Substitutions in a minibinder against a Nudix hydrolase domain

The target was a Nudix hydrolase domain-containing protein from Gammaproteobacteria.

Target sequence: MEERIRKRDVKVCPVVLRKSGNYRELLLFEHPLAEVQLVKGTLEPSDISIESAALRELEEESGLSSVSSAHYLDCWESGFQNQLWHFVLCEIDQELPNSWSFFTQDDGGHEFNFFWHKVGSKPDFKCHKVFFDAIKQVEILCI

Starting binder sequence: GLLQLAKEMIRHIIKKFIEFLRRVKELLINLYEAIIEILEEVPDPEEAKKYIKLAISYTIEDIQDSIEDFEFQAGPIMRYYGRQFKKEIERQNQ

Backbone model:
């Protein structure tokens, strides 16, 4: 009963990491009107798995479609809008640029600016609290 | 110009406000459905009352969270256009 009186909003977060010398970097992007975020989307009824939903969201928001493997990491109660996030590690065998821009049609069209954040370092950017907390969760899961 | 920038900023804020209203509508519909389900499935009136109060409490909490989210989302929009206004004013003063 209690679970049915408060509907769960289920999110999928594709995590992309790269190796940089002795440390790893996490793919983030800057939304011009919403600041820094992780790629994230809502799990849809048509998604055949959490992993496939993560791949779909990654391609839709970043243009990345060459994922060699997807590994489920964990779920996380975000404490924001009753959202449950599923983190999926998306491995890409090829080198990615240090930055790039991807134009999305969502919300009238926006240019997302992708960049890399050193795992474990203090963020030097602004982001919504839910993304700040999600980044910390990724760091915990990837240590 | 300055007028066009102001129109764009207002348009983005209105869009976020409409998204907030849609979220509130969704929360209220979910509450209605939860109350109907409780009344259909919980035969003890005191237990049903307990679950209805909880559903209302969660809905209030989720609406309050959505208000805070809308207020938070307005900040980045105003900061971005604040920078654009400053650039345009400097351009016009050259």
């Amino acid at each position: 009963m209690e679970e049915r009186i408060r509907k769960r909003d289920v999110k999928v977060c594709p995590v992309v990491l790269r190796k940089s010398g002795n440390y790893r970097e996490l793919l983030l992007f800057e939304h011009p009107l919403a600041e820094v975020q992780l790629v994230k989307g809502t799990l849809e009824p048509s998604d055949i798995s959490i992993e496939s939903a993560a791949l779909r969201e990654l391609e839709e928001e970043s243009g990345l479609s060459s994922v060699s493997s997807a590994h489920y990491l964990d779920c996380w109660e975000s404490g924001f809008q009753n959202q449950l996030w599923h983190f999926v590690l998306c491995e890409i065998d090829q080198e990615l640029p240090n930055s790039w821009s991807f134009f999305t049609q969502d919300d009238g069209g926006h240019e997302f600016n992708f960049f890399w954040h050193k795992v474990g370092s203090k963020p030097d950017f602004k982001c919504h609290k839910v993304f700040f907390d999600a980044i910390k969760q990724v760091e915990i899961l990837c240590i | 110009g300055l007028l066009q920038l102001a129109k764009e900023m207002i348009r983005h804020i209105i869009k976020k406000f409409i998204e907030f209203l849609r979220r509130v509508k969704e929360l209220l519909i979910n509450l209605y459905e939860a109350i109907i389900e409780i009344l259909e499935e919980v035969p003890d009136p005191e237990e049903a009352k307990k679950y209805i109060k909880l559903a209302i409490s969660y809905t209030i909490e989720d609406i309050q969270d959505s208000i805070e989210d809308f207020e938070f989302q307005a900040g980045p929009i105003m900061r971005y256009y604040g920078r654009q206004f400053k650039k345009e004013i400097e351009r016009q003063n050259q």

All structures and binding outcomes described here were predicted by computer, not measured.

The first variant put lysine in place of Glu37, which formed a salt bridge with target Arg4, and alanine in place of Phe72, which lay against target Cys127 and His128. With both in place, the binder was predicted to underperform its parent, the starting design. It could not be positioned reliably on the target, so charge repulsion and lost aromatic packing remained only possible causes.

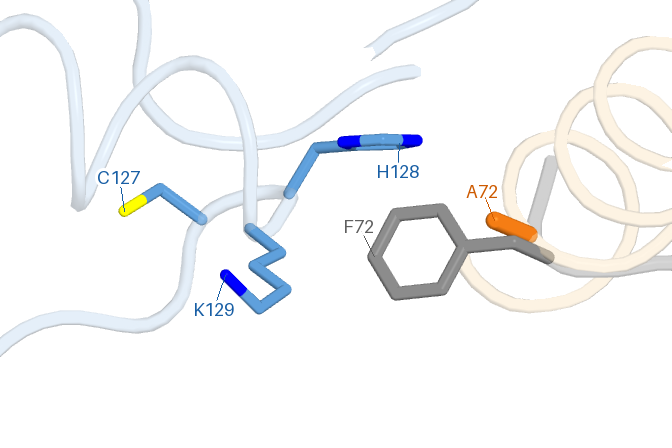
Alanine (orange) in place of Phe72 (gray), with target Cys127, His128 and Lys129 (blue). Dashes in these pictures mark polar contacts in a single prediction; the text counts only contacts that most of the models share.

Next came leucine in place of Glu37 and lysine in place of Glu61, whose acids had paired with target Arg4 and Arg6, respectively. Together they appeared to boost predicted binding, and this variant became the parent. Leu37 rested against target Arg4, Lys61 hydrogen-bonded to the backbone of target Gly79, and binder Tyr51 reached target Glu2. Neither salt bridge seemed essential, though either substitution could have supplied the gain.

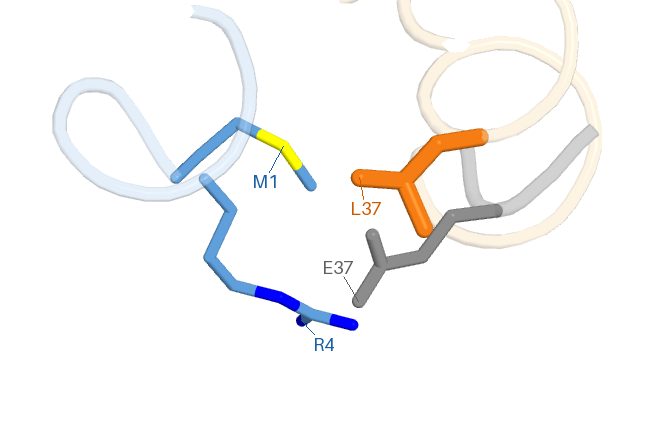
Leucine in place of Glu37, with target Met1 and Arg4.

Aspartate in place of Tyr58 removed a ring that touched target Ile5 and Arg6. The modelled complex showed impaired binding. Asp58 formed a salt bridge with target Arg6, but both it and binder Ala55 lost target Ile5, suggesting that nonpolar packing was worth more here than another charge pair.

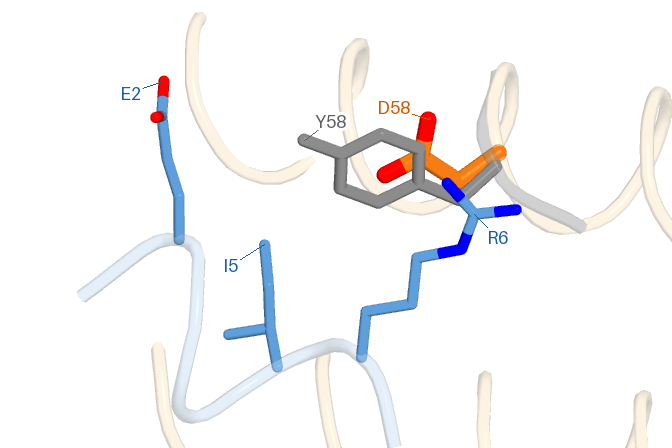
Aspartate in place of Tyr58, with target Glu2, Ile5 and Arg6.

Asparagine went in place of Asp65, which contacted target Phe80 and Gln81 and hydrogen-bonded to the latter's backbone. The binder was predicted to hold on more loosely than the parent. Asn65 made no lasting contact, and binder Lys61 lost target Gly79 and sat near the like-charged target Arg6. The acid may have helped position that lysine.

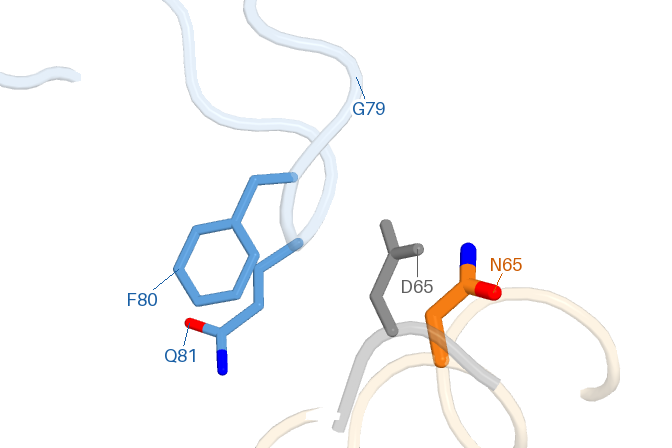
Asparagine in place of Asp65, with target Gly79, Phe80 and Gln81.

Leucine was tried in place of Asp69, which lay against target Phe80. This substitution greatly increased predicted affinity and was carried forward. Leu69 touched target Phe80 and His128, while binder Ser66 gained a hydrogen bond to target Gln81. This aromatic patch probably suited a nonpolar side chain better than a carboxylate, which is costly to strip of water.

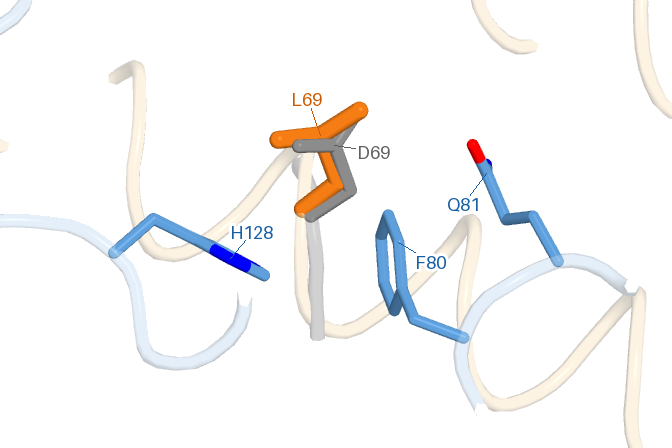
Leucine in place of Asp69, with target Phe80, Gln81 and His128.

Glutamine in place of Leu69, on that same patch, was paired with serine in place of Arg79, which bridged to target Glu35 near target Lys126. The modelled association seemed to deteriorate sharply. Gln69 only grazed target Phe80 and Gln81, Ser79 had no stable partner, and binder Ser66 lost its hydrogen bond. Lost packing and the missing salt bridge could both have contributed.

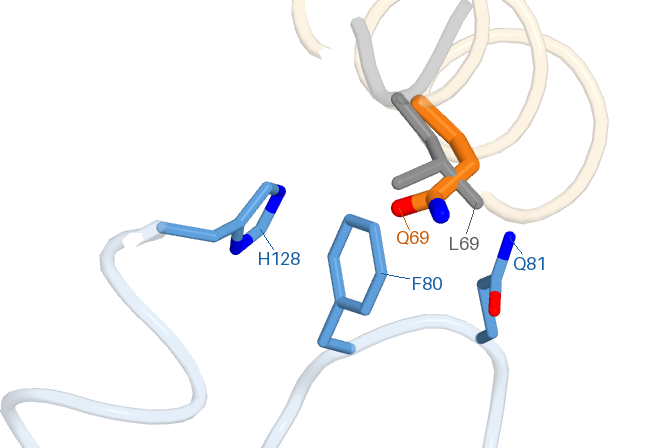
Glutamine in place of Leu69, with target Phe80, Gln81 and His128.

Another variant had valine in place of Ile38, which touched target Ile5, and glutamate in place of Gln92, which lay outside the interface. It matched the parent in predicted binding. The shorter Val38 merely brushed target Met1 and Ile5, but binder Tyr51 now reached that isoleucine, perhaps compensating.

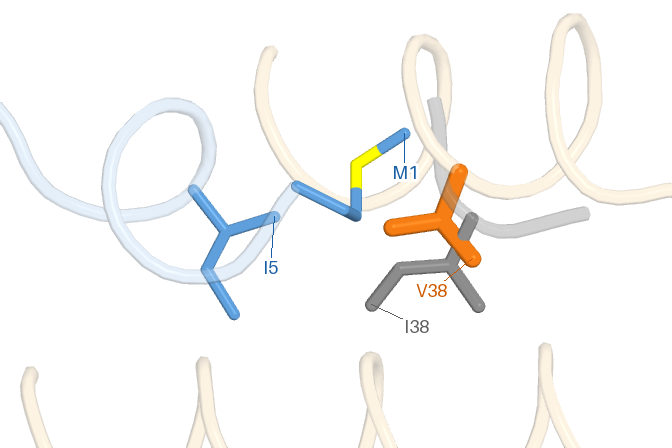
Valine in place of Ile38, with target Met1 and Ile5.

Tyrosine went in place of Arg23, which skimmed target Gln81, and histidine in place of Ser66, which hydrogen-bonded to it. The pair appeared to compromise predicted binding severely. Tyr23 made no lasting contact, and although His66 kept the hydrogen bond, binder Leu69 lost target Phe80 and His128. The bulkier histidine may have held the leucine off its patch.

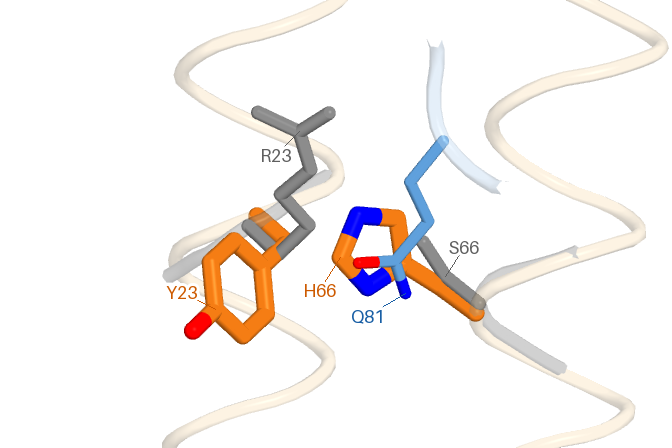
Histidine in place of Ser66 and tyrosine in place of Arg23, with target Gln81.

Glutamate in place of Asp62, the salt-bridge partner of target Arg6, came with tyrosine in place of Pro76, which sat against target Leu33, Ala34 and Glu35. The computed complex showed greatly impaired binding. Glu62 kept its bridge, and Tyr76 added contact with target Lys126 and a hydrogen bond to the backbone of target Ala34. However, binder Arg79 lost its bridge to target Glu35, possibly crowded out by the ring.

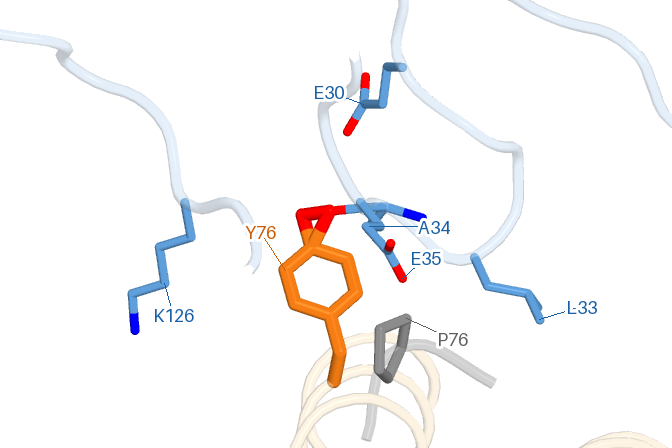
Tyrosine in place of Pro76, with target Glu30, Leu33, Ala34, Glu35 and Lys126.

Tryptophan in place of Phe72, which touched target Glu35, Cys127 and His128, came with alanine in place of Pro76, beside target Leu33 to Glu35. The binder was predicted to hold on more tightly than the parent, and both substitutions were kept. Trp72 retained the old ring's partners and, like binder Arg79, gained packing with target Lys126. Ala76 touched only target Ala34, and binder Leu69 lost target His128. The broader ring plausibly covered more surface while alanine left it room, but their effects were not separated.

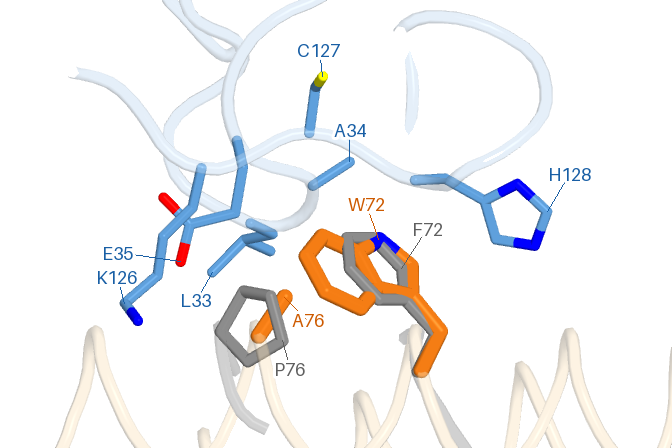
Tryptophan in place of Phe72 and alanine in place of Pro76, with target Leu33 to Glu35 and Lys126 to His128.

Asparagine went in place of His12, which touched target Leu33, and glycine in place of Glu26, which had no regular partner on the target. These substitutions did not appreciably alter predicted affinity. Asn12 still met target Leu33 and Gly26 stayed unengaged, so the interface apparently lost little.

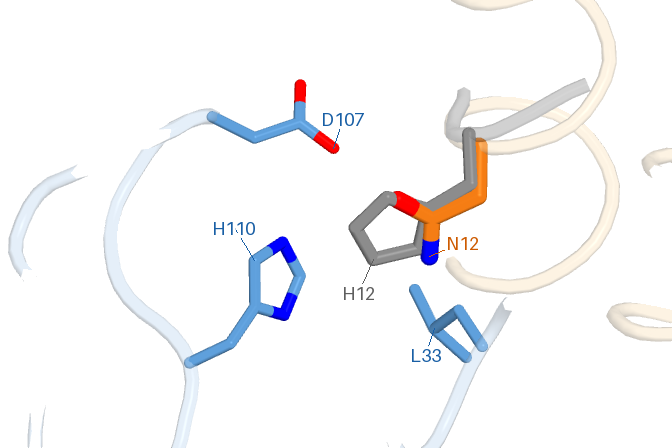
Asparagine in place of His12, with target Leu33, Asp107 and His110.

Glutamine was then tried in place of Arg11, which made no persistent contact with the target. The modelled association seemed to hold. Gln11 was equally uninvolved, suggesting that this charge mattered little.

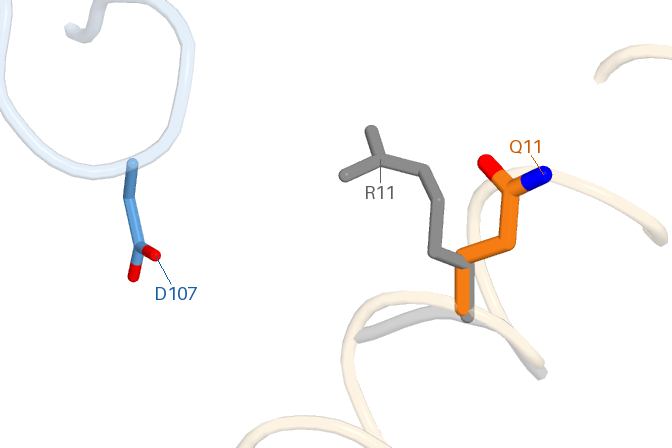
Glutamine in place of Arg11, with target Asp107.

Histidine went in place of Leu69, on target Phe80, and lysine in place of Trp72, on target Glu35 and Lys126 to His128. The binder was predicted to underperform the parent by a wide margin. No trustworthy arrangement of the complex emerged, so contacts could not explain the result, though removing two hydrophobic side chains was a plausible cause.

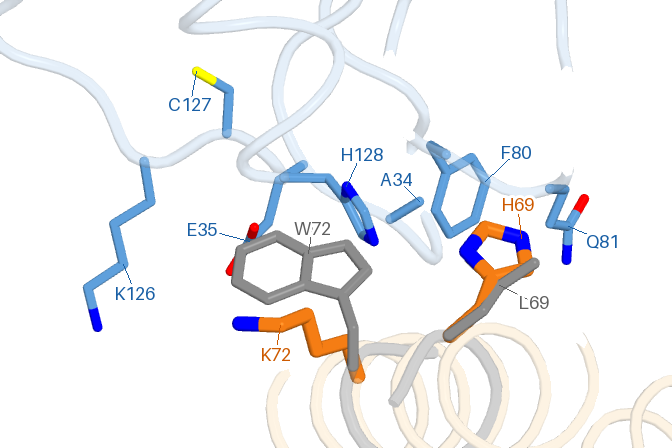
Lysine in place of Trp72 and histidine in place of Leu69, with target Glu35, Phe80 and Lys126 to His128.

Methionine in place of Ala55, which touched target Ile5, accompanied asparagine in place of Trp72, which spanned target Glu35 and Lys126 to His128. Together they appeared to compromise computed binding heavily. Asn72 hydrogen-bonded to target Glu35 and kept target His128 but lost the other two partners. Met55 reached target Ile5 and Arg6, while binder Tyr58 lost that isoleucine. Both the missing ring and crowding by methionine may have hurt.

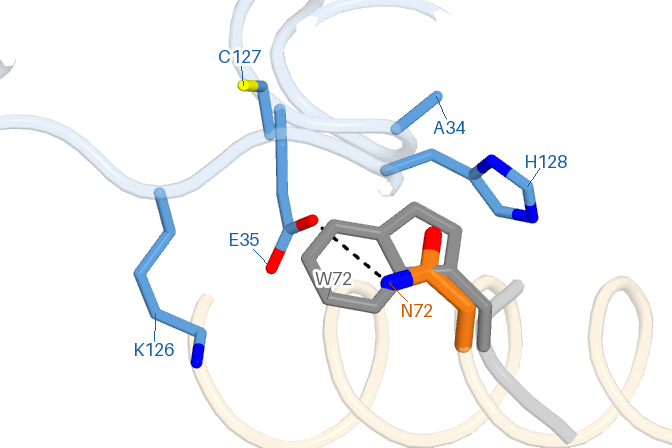
Asparagine in place of Trp72, with target Ala34, Glu35 and Lys126 to His128.

Serine went in place of Gln73, which scarcely reached target Leu33. The modelled complex showed essentially unchanged binding. Ser73 made the same glancing contact and binder Ile77 settled against that leucine, so position 73 seemed peripheral.

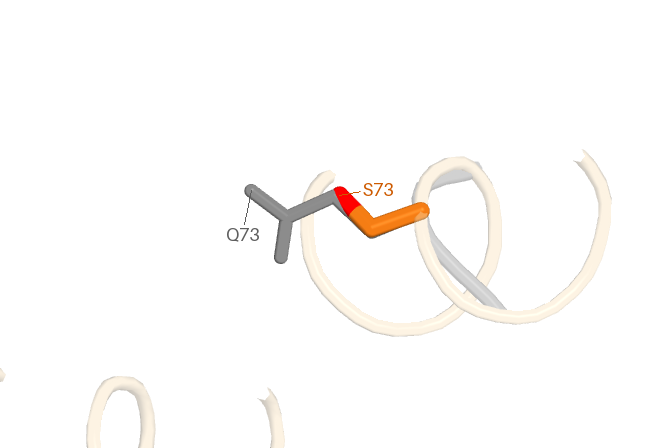
Serine in place of Gln73, with no target residue near enough to draw.

Serine in place of Ala55, against target Ile5, was combined with glutamate in place of Arg79, which bridged to target Glu35 and leaned on target Lys126. The predicted grip was looser than the parent's. Glu79 paired with target Lys126 but sat near the like charge of target Glu35, Ser55 only grazed target Ile5, and binder Ala76 lost target Ala34. Repulsion and thinner packing probably outweighed the new bridge.

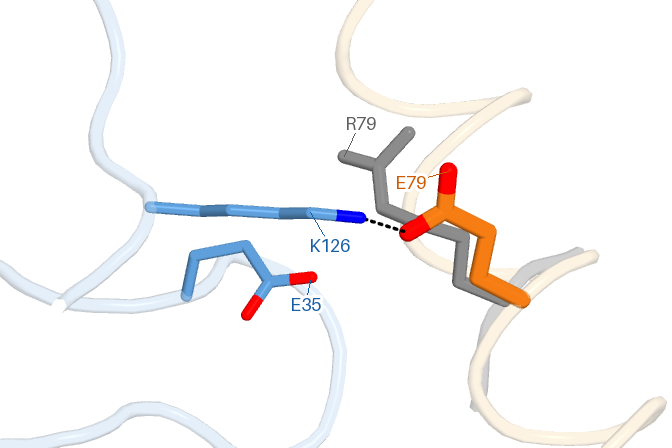
Glutamate in place of Arg79, with target Glu35 and Lys126.

Glutamine went in place of Tyr51, which covered target Met1 and Glu2, and leucine in place of Asp62, which paired with target Arg6. The substitutions greatly decreased predicted affinity. Gln51 kept target Met1 and hydrogen-bonded to target Arg4, while Leu62 met target Gln81 and Asn82. These contacts apparently could not make up for the lost salt bridge and reduced packing on target Glu2 and Ile5.

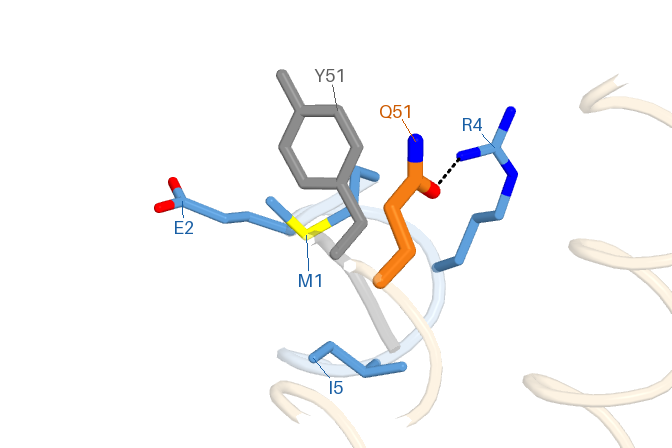
Glutamine in place of Tyr51, with target Met1, Glu2, Arg4 and Ile5.

Asparagine in place of Asp65, beside target Phe80 and Gln81, was tried with tryptophan in place of Arg83, which skimmed target Pro32. The computed association seemed to deteriorate steeply. Trp83 found no stable partner, and Asn65 this time kept the backbone hydrogen bond. Binder Lys61 again lost target Gly79 and lay near target Arg6, supporting the idea that the acid steadied it, although Trp83 may have added to the loss.

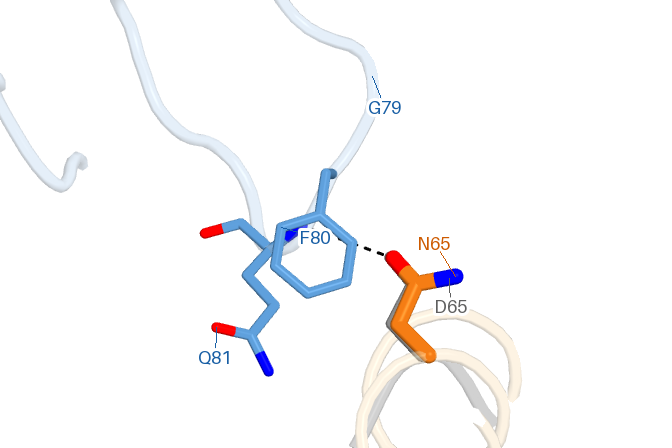
Asparagine in place of Asp65, with target Gly79, Phe80 and Gln81.

Phenylalanine went in place of Tyr51, on target Met1 and Glu2, and tryptophan in place of Tyr58, on target Ile5 and Arg6. The binder was predicted to match the parent. Phe51 added target Ile5 and Trp58 added target Glu2, but binder Ala55 and Leu54 lost those respective contacts. Packing seemed to be redistributed without net gain.

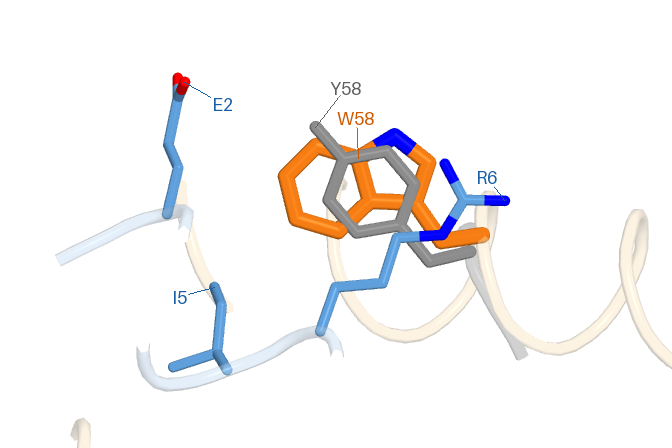
Tryptophan in place of Tyr58, with target Glu2, Ile5 and Arg6.

The best design overall carried leucine in place of Glu37, lysine in place of Glu61, leucine in place of Asp69, tryptophan in place of Phe72 and alanine in place of Pro76. It was predicted to bind far better than the start, with a confidently modelled interface.

Final binder sequence: GLLQLAKEMIRHIIKKFIEFLRRVKELLINLYEAIILILEEVPDPEEAKKYIKLAISYTIKDIQDSIELFEWQAGAIMRYYGRQFKKEIERQNQ

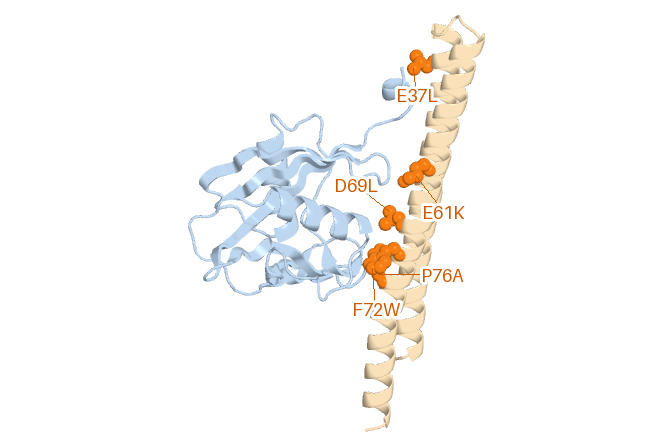
The final complex, with the target pale blue, the binder pale orange and the substituted side chains as orange spheres.

The predictions favored an interface carried mainly by the binder's second helix. Leucine at 69, against target Phe80, gave the clearest single gain. Tryptophan at 72, across target Glu35 and Lys126 to His128, was favored together with alanine at 76, as was leucine at 37 together with lysine at 61. Aromatic rings at binder positions 51 and 58, with alanine at 55, suited the target's N-terminal stretch. Around this packing, the preferred polar residues were Asp62 for target Arg6, Asp65 and Ser66 for target Gln81, and Arg79 for target Glu35.

The predictions disfavored aspartate at binder position 58 and asparagine at 65. On the less direct evidence of paired substitutions, they also argued against polar side chains at 69 and 72, bulky ones at 66 and 76, and giving up the charges at 62 and 79. Binder positions 11, 12, 26, 38, 73 and 92 tolerated the substitutions tried. New hydrogen bonds and salt bridges generally did not repay lost hydrophobic packing in these models.